The target is a DUF2185 domain-containing protein from Silvimonas.

Target sequence: MASSENQNNEQLDAKYSAHCIVSNRVLKDGARVGFLYREAADRDDDSGWCITAGDESQDYMDDVTNVSYVTLSAVLKCDSTIMNLLDSEVGAEYVRVGSSALFVRA

Starting nanobody, numbered sequentially along the chain: QVKLQQSGGGLVQPGGSLRLSCAASESILDTHIIGWYRQAPGNQRELVATILPNGKIAYADSVKGRFTISRDNAKNTVYLQMNNLEPGDTAVYYCNLPNRRKRLFPNIYWGQGTQVTVSS

The two are predicted to dock like this:
């Protein structure tokens, strides 16, 4: 039988199938999301979200190999605290304050 | 290219105060998120105080009531007044200004970092 984590992942994949630009600090290195914003999408599979840990150096941000384009569900599996933010309209911009799940909208 | 130049910091006893300053090379503090992060060894940097473009201010719970962020737009400078300092406040403090870009990673401008050490 599928575990409850597997069922949750399948439902996340279905609901959050649009793609985003994400820092590999979040996707691969285990950092929590710290700064994210939503822009107009360029193509059908793009949510418009850009998602970062917020702690990246400028040199890190300038290196395209540190960027991934993945589904929102893949990011939520790394950090589920942003889930309720992802319904926000284009133009939304958030920062995490402190180490808890507290985000403030700019 | 925005440059952020920090000053202040140092060694202080518990209960003491310090004021950090961060001067921006351009007049952008009222149109961008500006804030103070801190990083203790082995931890991810955390945002402890921020001023949003609309002037709204937010603090991490760990510093609320003790730290005050402010800005002087005429001097392009943001400040962090830190009162009643505790050993847990020991960290390198960085001012930060993320500048979003369309469908790219943001430009992130960091100050050079200022050590704050709270010990008896």
């Amino acid at each position: 039988m599928a575990s409850s984590e597997n069922q949750n992942n399948e439902q996340l994949d279905a609901k959050y199938s649009a793609h985003c630009i994400v820092s590999n600090r979040v996707l691969k290195d285990g950092a929590r999301v710290g700064f994210l914003y939503r822009e107009a999408a360029d193509r059908d599979d793009d949510s418009g979200w850009c998602i970062t840990a917020g702690d990246e150096s400028q040199d890190y941000m300038d290196d395209v190999t540190n960027v991934s384009y993945v589904t929102l569900s893949a990011v939520l599996k790394c950090d589920s605290t942003i889930m309720n933010l992802l319904d926000s309209e284009v133009g939304a911009e958030y920062v995490r304050v402190g180490s808890s799940a507290l985000f403030v909208r700019a | 290219q925005v440059k952020l130049q920090q000053s202040g910091g140092g060694l202080v006893q518990p209960g003491g105060s310090l004021r950090l300053s961060c001067a921006a090379s351009e007049s952008i503090l009222d149109t961008h998120i500006i804030g103070w992060y801190r990083q203790a060894p082995g931890n991810q940097r955390e945002l402890v105080a921020t001023i949003l473009p609309n002037g709204k201010i937010a603090y991490a719970d760990s510093v609320k009531g003790r730290f005050t962020i402010s800005r002087d737009n005429a001097k392009n400078t943001v400040y962090l007044q830190m009162n009643n300092l505790e050993p847990g406040d020991t960290a390198v403090y960085y001012c930060n200004l993320p500048n979003r870009r369309k469908r790219l990673f943001p430009n992130i401008y960091w100050g050079q970092g200022t050590q704050v050490t709270v010990s008896s």

All structures and effects on binding described here come from calculation rather than experiment.

## Mutant 1

R100K+R103G+F105L is predicted to strengthen binding and replaces the starting design as the reference. Binder K100 keeps the salt bridge to target E93, and L105 retains packing against target S23, M61 and V67. G103 gives up salt bridges to target E39 and D46, while binder R101 gains one to target D62 and a hydrogen bond to the M61 backbone. No single swap can be credited.

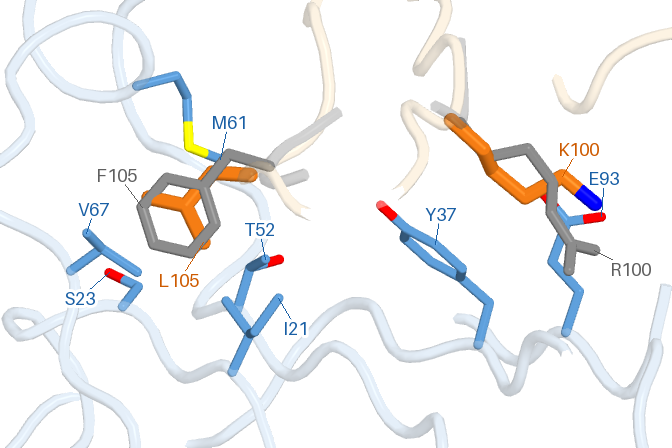
F105L and R100K near target Y37, M61, V67 and E93, with old side chains gray, new ones orange and target residues blue. Only one of the repeated predictions is pictured each time, with dashes for its possible hydrogen bonds; the text follows the consensus of the predictions, so the two can differ.

## Mutant 2

L104G ranks lower than the reference. The leucine only grazes target I21, Y37 and C50. Glycine gains a backbone hydrogen bond to target Y37, but binder A58 loses its packing against target V104. The cost may come from greater flexibility in the CDR3 loop.

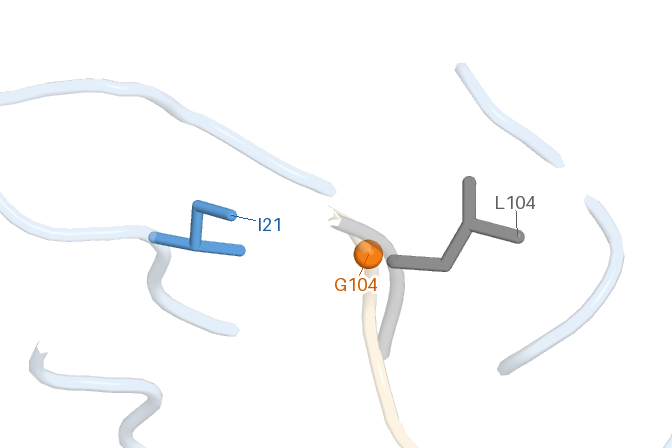
L104G beside target I21.

## Mutant 3

P53G+Y59W+R101Y is strongly disfavored by the calculation, which yields no reliable binding geometry. In the reference, binder P53 and Y59 make marginal contact, whereas R101 bonds to target Y37, M61 and D62. Tyrosine cannot supply the charge that pairs with D62, a plausible liability, though its effect is not isolated.

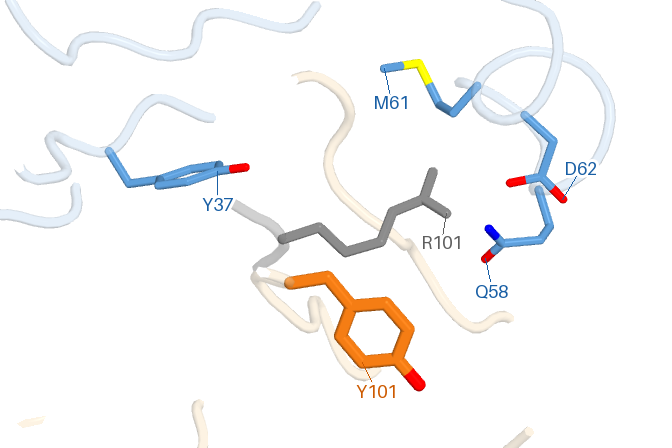
R101Y with target Y37, Q58, M61 and D62.

## Mutant 4

I33Q leaves predicted binding essentially unchanged and is not retained. Isoleucine in CDR1 lies against target F35, E93, V95 and A106, while glutamine merely brushes E93 and V95. Binder R101 also loses its backbone hydrogen bond to target Y37. These contacts apparently contribute less than their extent suggests.

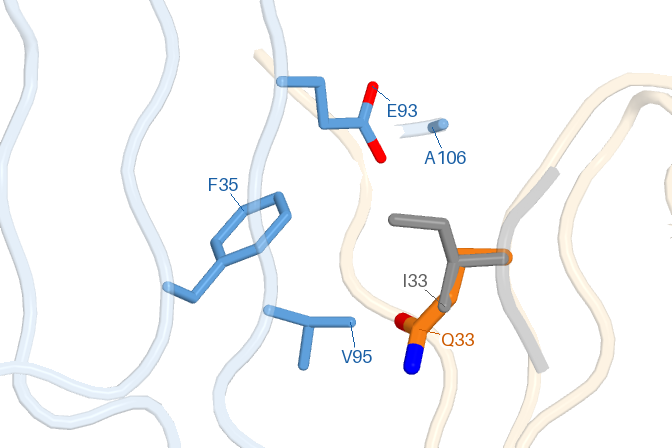
I33Q with target F35, E93, V95 and A106.

## Mutant 5

With L105I, predicted binding is much weaker. Isoleucine still meets target M61 and V67 but loses S23, and binder R101 no longer bonds to the target M61 backbone. Because the two side chains are equal in size and similarly hydrophobic, shape is the likely cause: branching next to the backbone may fit this site poorly.

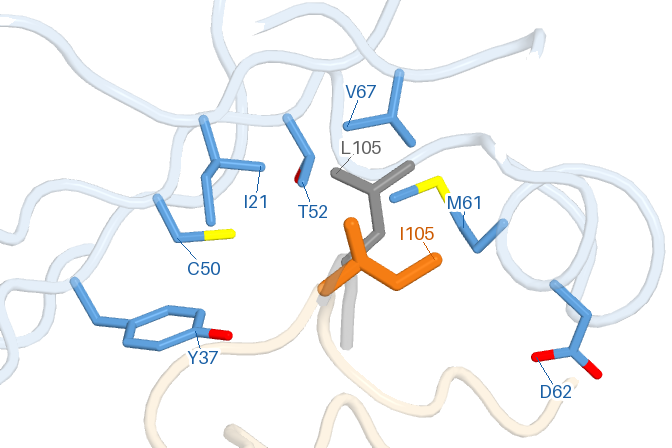
L105I among target I21, Y37, M61 and V67.

## Mutant 6

L52V is favored by the calculation and joins the reference. The shorter CDR2 side chain preserves packing against target V104 and A106, and binder K56 gains a hydrogen bond to the backbone of target R105. Valine may let the loop settle more comfortably against the end of the target chain.

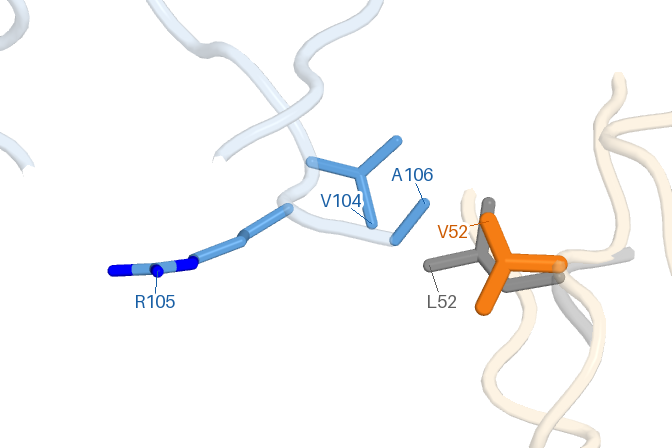
L52V beside target V104, R105 and A106.

## Mutant 7

N107Y is predicted to weaken binding. The asparagine has only a glancing contact with target D62, whereas tyrosine rests against both Q58 and D62. The added packing does not explain the decline, and asparagine stays.

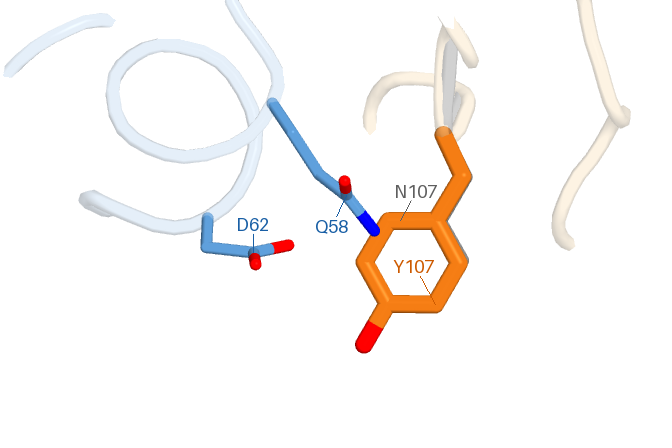
N107Y with target Q58 and D62.

## Mutant 8

K100R+L104F+L105D ranks far lower, and the nanobody cannot be placed with confidence. K100R restores the starting residue, and L104F alters a lightly engaged position. L105D is the likeliest source of trouble, since it puts a negative charge where leucine meets the nonpolar target residues M61 and V67, but the swaps are not separated.

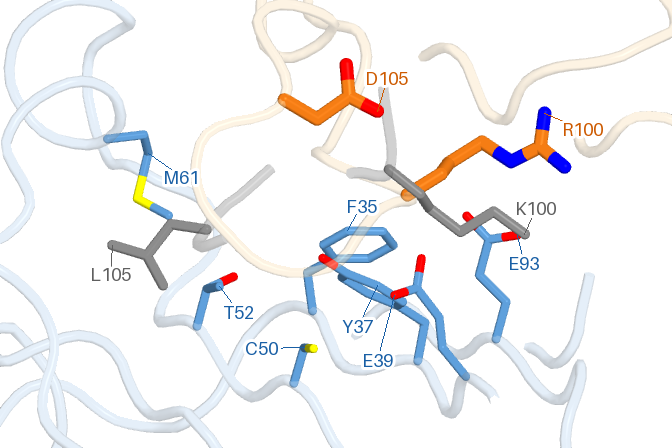
K100R and L105D with target Y37, E39, M61 and E93.

## Mutant 9

V52M+Y59E+P98Y ranks about level with the reference, which is kept. Binder M52 maintains contact with target V104 and A106, and E59 remains peripheral. Y98 keeps packing against target F35 and adds a hydrogen bond to the G54 backbone, while the binder's own Y37 loses its bond there. Binder K100 gains a salt bridge to target E39 but loses packing against E93. Gains and losses may cancel.

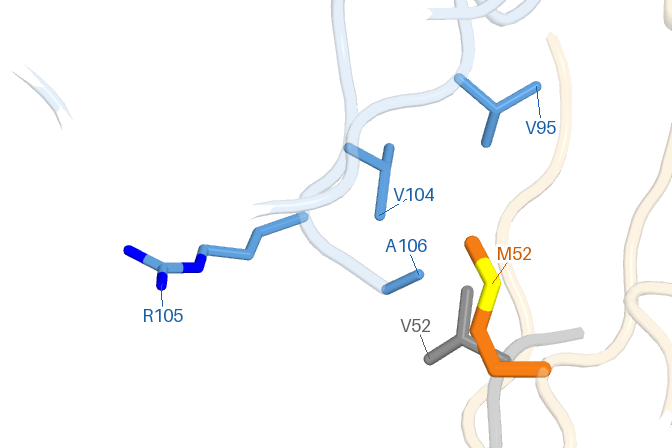
V52M near target V95, V104, R105 and A106.

## Mutant 10

L104R makes no appreciable difference to predicted binding, so leucine remains. Both side chains only skim target I21, Y37 and C50. Together with the glycine result, this suggests that having a side chain here matters more than its hydrophobicity.

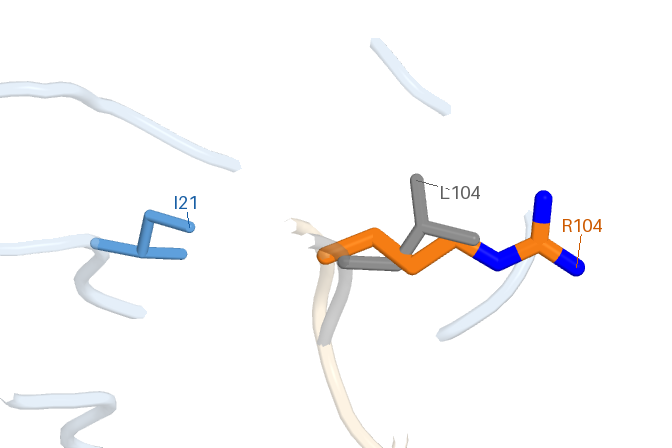
L104R beside target I21.

## Mutant 11

I33R+P106D+Y109F is predicted to weaken binding greatly, and no dependable complex emerges. In the reference, binder P106 nestles against target F35, Y37, T52 and M61, a largely nonpolar surface that probably suits aspartate poorly. Binder Y109 hardly reaches target Q58, but arginine at position 33 could also disturb packing near target V95.

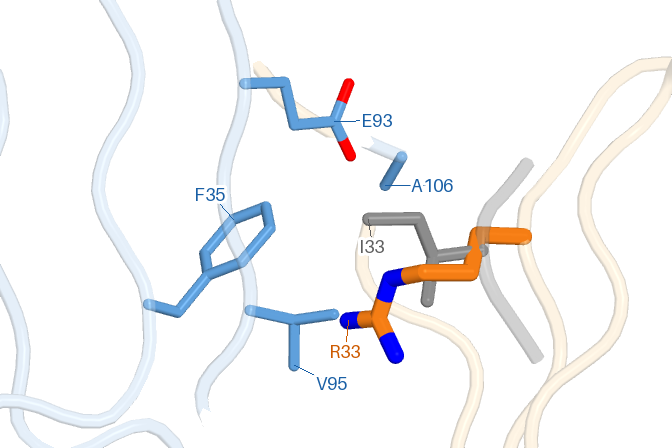
I33R with target F35, E93, V95 and A106.

## Mutant 12

The calculation strongly disfavors P106I. Isoleucine keeps contact with target Y37 and M61 and adds a backbone hydrogen bond to Q58, but loses F35 and T52. Binder Y37, K56 and R101 all lose hydrogen bonds to the target backbone. Hydrophobicity alone therefore seems insufficient, and the proline ring may both fit the surface and hold CDR3 in shape.

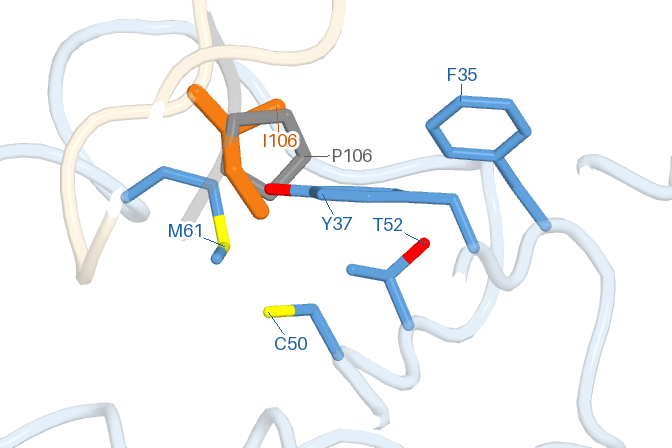
P106I among target F35, Y37, T52 and M61.

## Mutant 13

Predicted binding is far weaker for A58L+K100M+P106V, whose placement on the target is uncertain. The swaps enlarge a residue facing target V104, remove the charge that pairs with target E93, and replace the proline. Given the P106I result, the last might suffice, although the others could contribute.

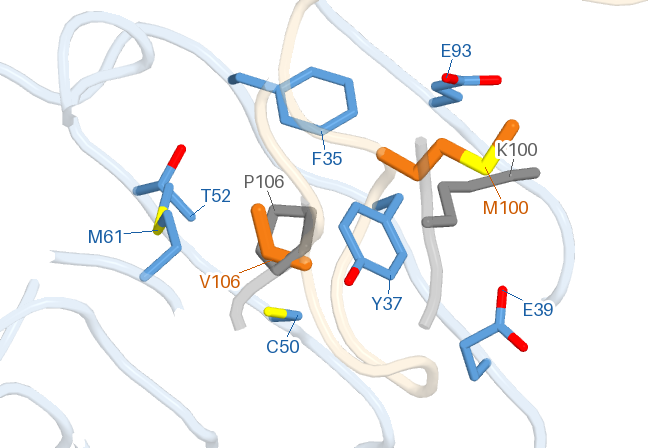
K100M and P106V laid onto the reference pose, with target F35, Y37, M61 and E93.

## Mutant 14

Y59S+R101L+I108Y ranks below the reference. Binder S59 stays marginal, and L101 keeps its backbone bond to target Y37 but loses the links to M61 and D62. Y108 adds packing against target F35 and E56 and a hydrogen bond to T52. Either the lost salt bridge or the bulk at position 108 could outweigh these gains.

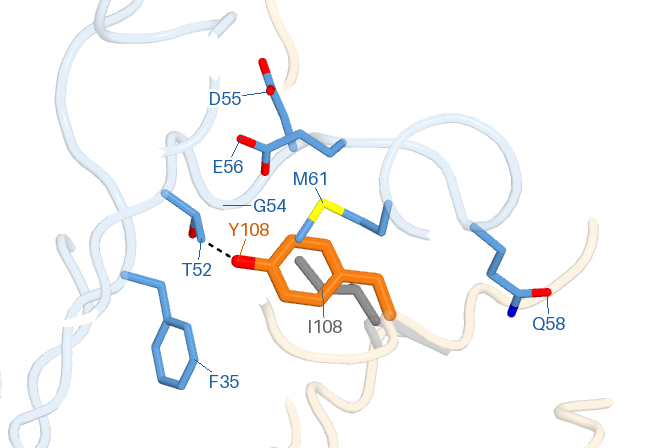
I108Y with target F35, T52, E56 and M61.

## Mutant 15

I108W is disfavored by the calculation. Isoleucine lies against target G54 and M61, and tryptophan extends this packing to F35, T52 and E56. However, the backbone hydrogen bond to target Q58 disappears, as do bonds from binder Y37 and K56 to the target backbone. The large ring may gain surface at the expense of polar contact geometry.

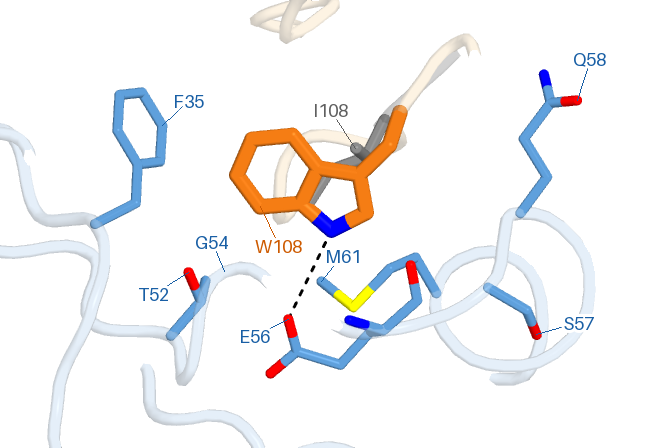
I108W with target F35, G54, Q58 and M61.

## Mutant 16

P98R is predicted to strengthen binding and is carried forward. Arginine preserves contact with target F35 and reaches G54, hydrogen bonding to its backbone in place of binder Y37. Framework Q44 gains packing against target A31 and hydrogen bonds to R32, while binder I33 and A58 lose contact with target V95 and V104, respectively. Tyrosine also bonds to G54 in mutant 9 without a net gain, so the benefit may depend on the wider adjustment.

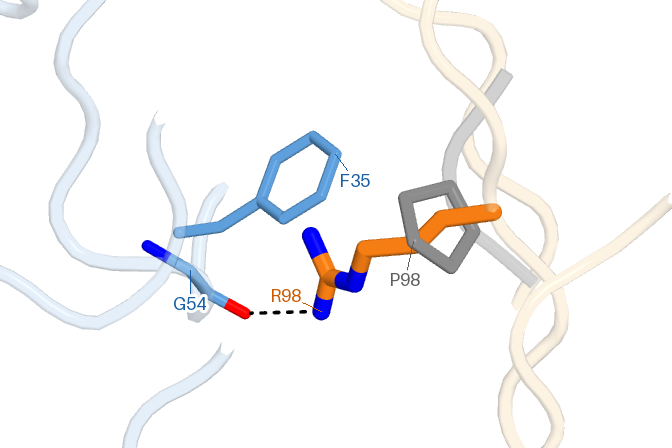
P98R beside target F35 and G54.

## The resulting interface

The best design overall is L52V+P98R+R100K+R103G+F105L. It ranks far higher than the starting nanobody, and its interface is predicted with confidence.

Final sequence: QVKLQQSGGGLVQPGGSLRLSCAASESILDTHIIGWYRQAPGNQRELVATIVPNGKIAYADSVKGRFTISRDNAKNTVYLQMNNLEPGDTAVYYCNLRNKRKGLLPNIYWGQGTQVTVSS

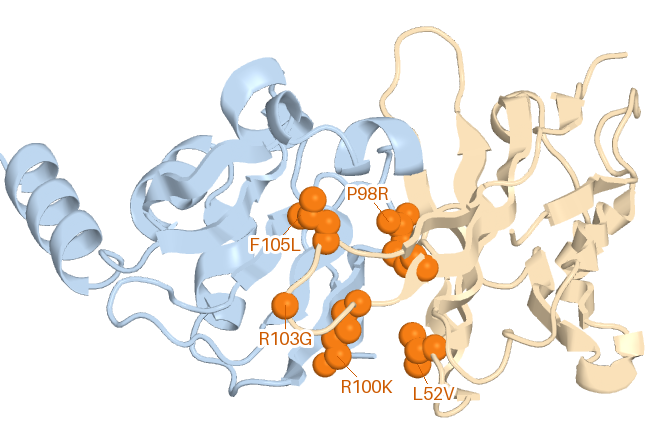
The final complex, with the target pale blue, the binder pale orange and side chains that differ from the start as orange spheres.

The predictions favor a binder whose CDR3 closely fits the target surface formed by F35, Y37, M61 and V67. The clearest preferences are leucine at binder position 105 and proline at 106, with isoleucine preferred over tryptophan at 108. Around this core, the favored design has arginine at 98 reaching the target G54 backbone and a positive side chain at 100 near target E39 and E93. R101 is retained, but it is replaced only alongside other swaps, and its earlier bonds are absent from the final model.

Outside CDR3, valine is favored over leucine at 52, and framework Q44, E46, L47 and W110 supply contacts that remain untested. Position 33 tolerates glutamine, and 104 in CDR3 tolerates arginine. The calculations argue against glycine at 104, isoleucine at 105 or 106, bulky aromatics at 107 or 108 and, less directly, acidic residues in the nonpolar core. On this target, additional contact does not by itself bring stronger predicted binding.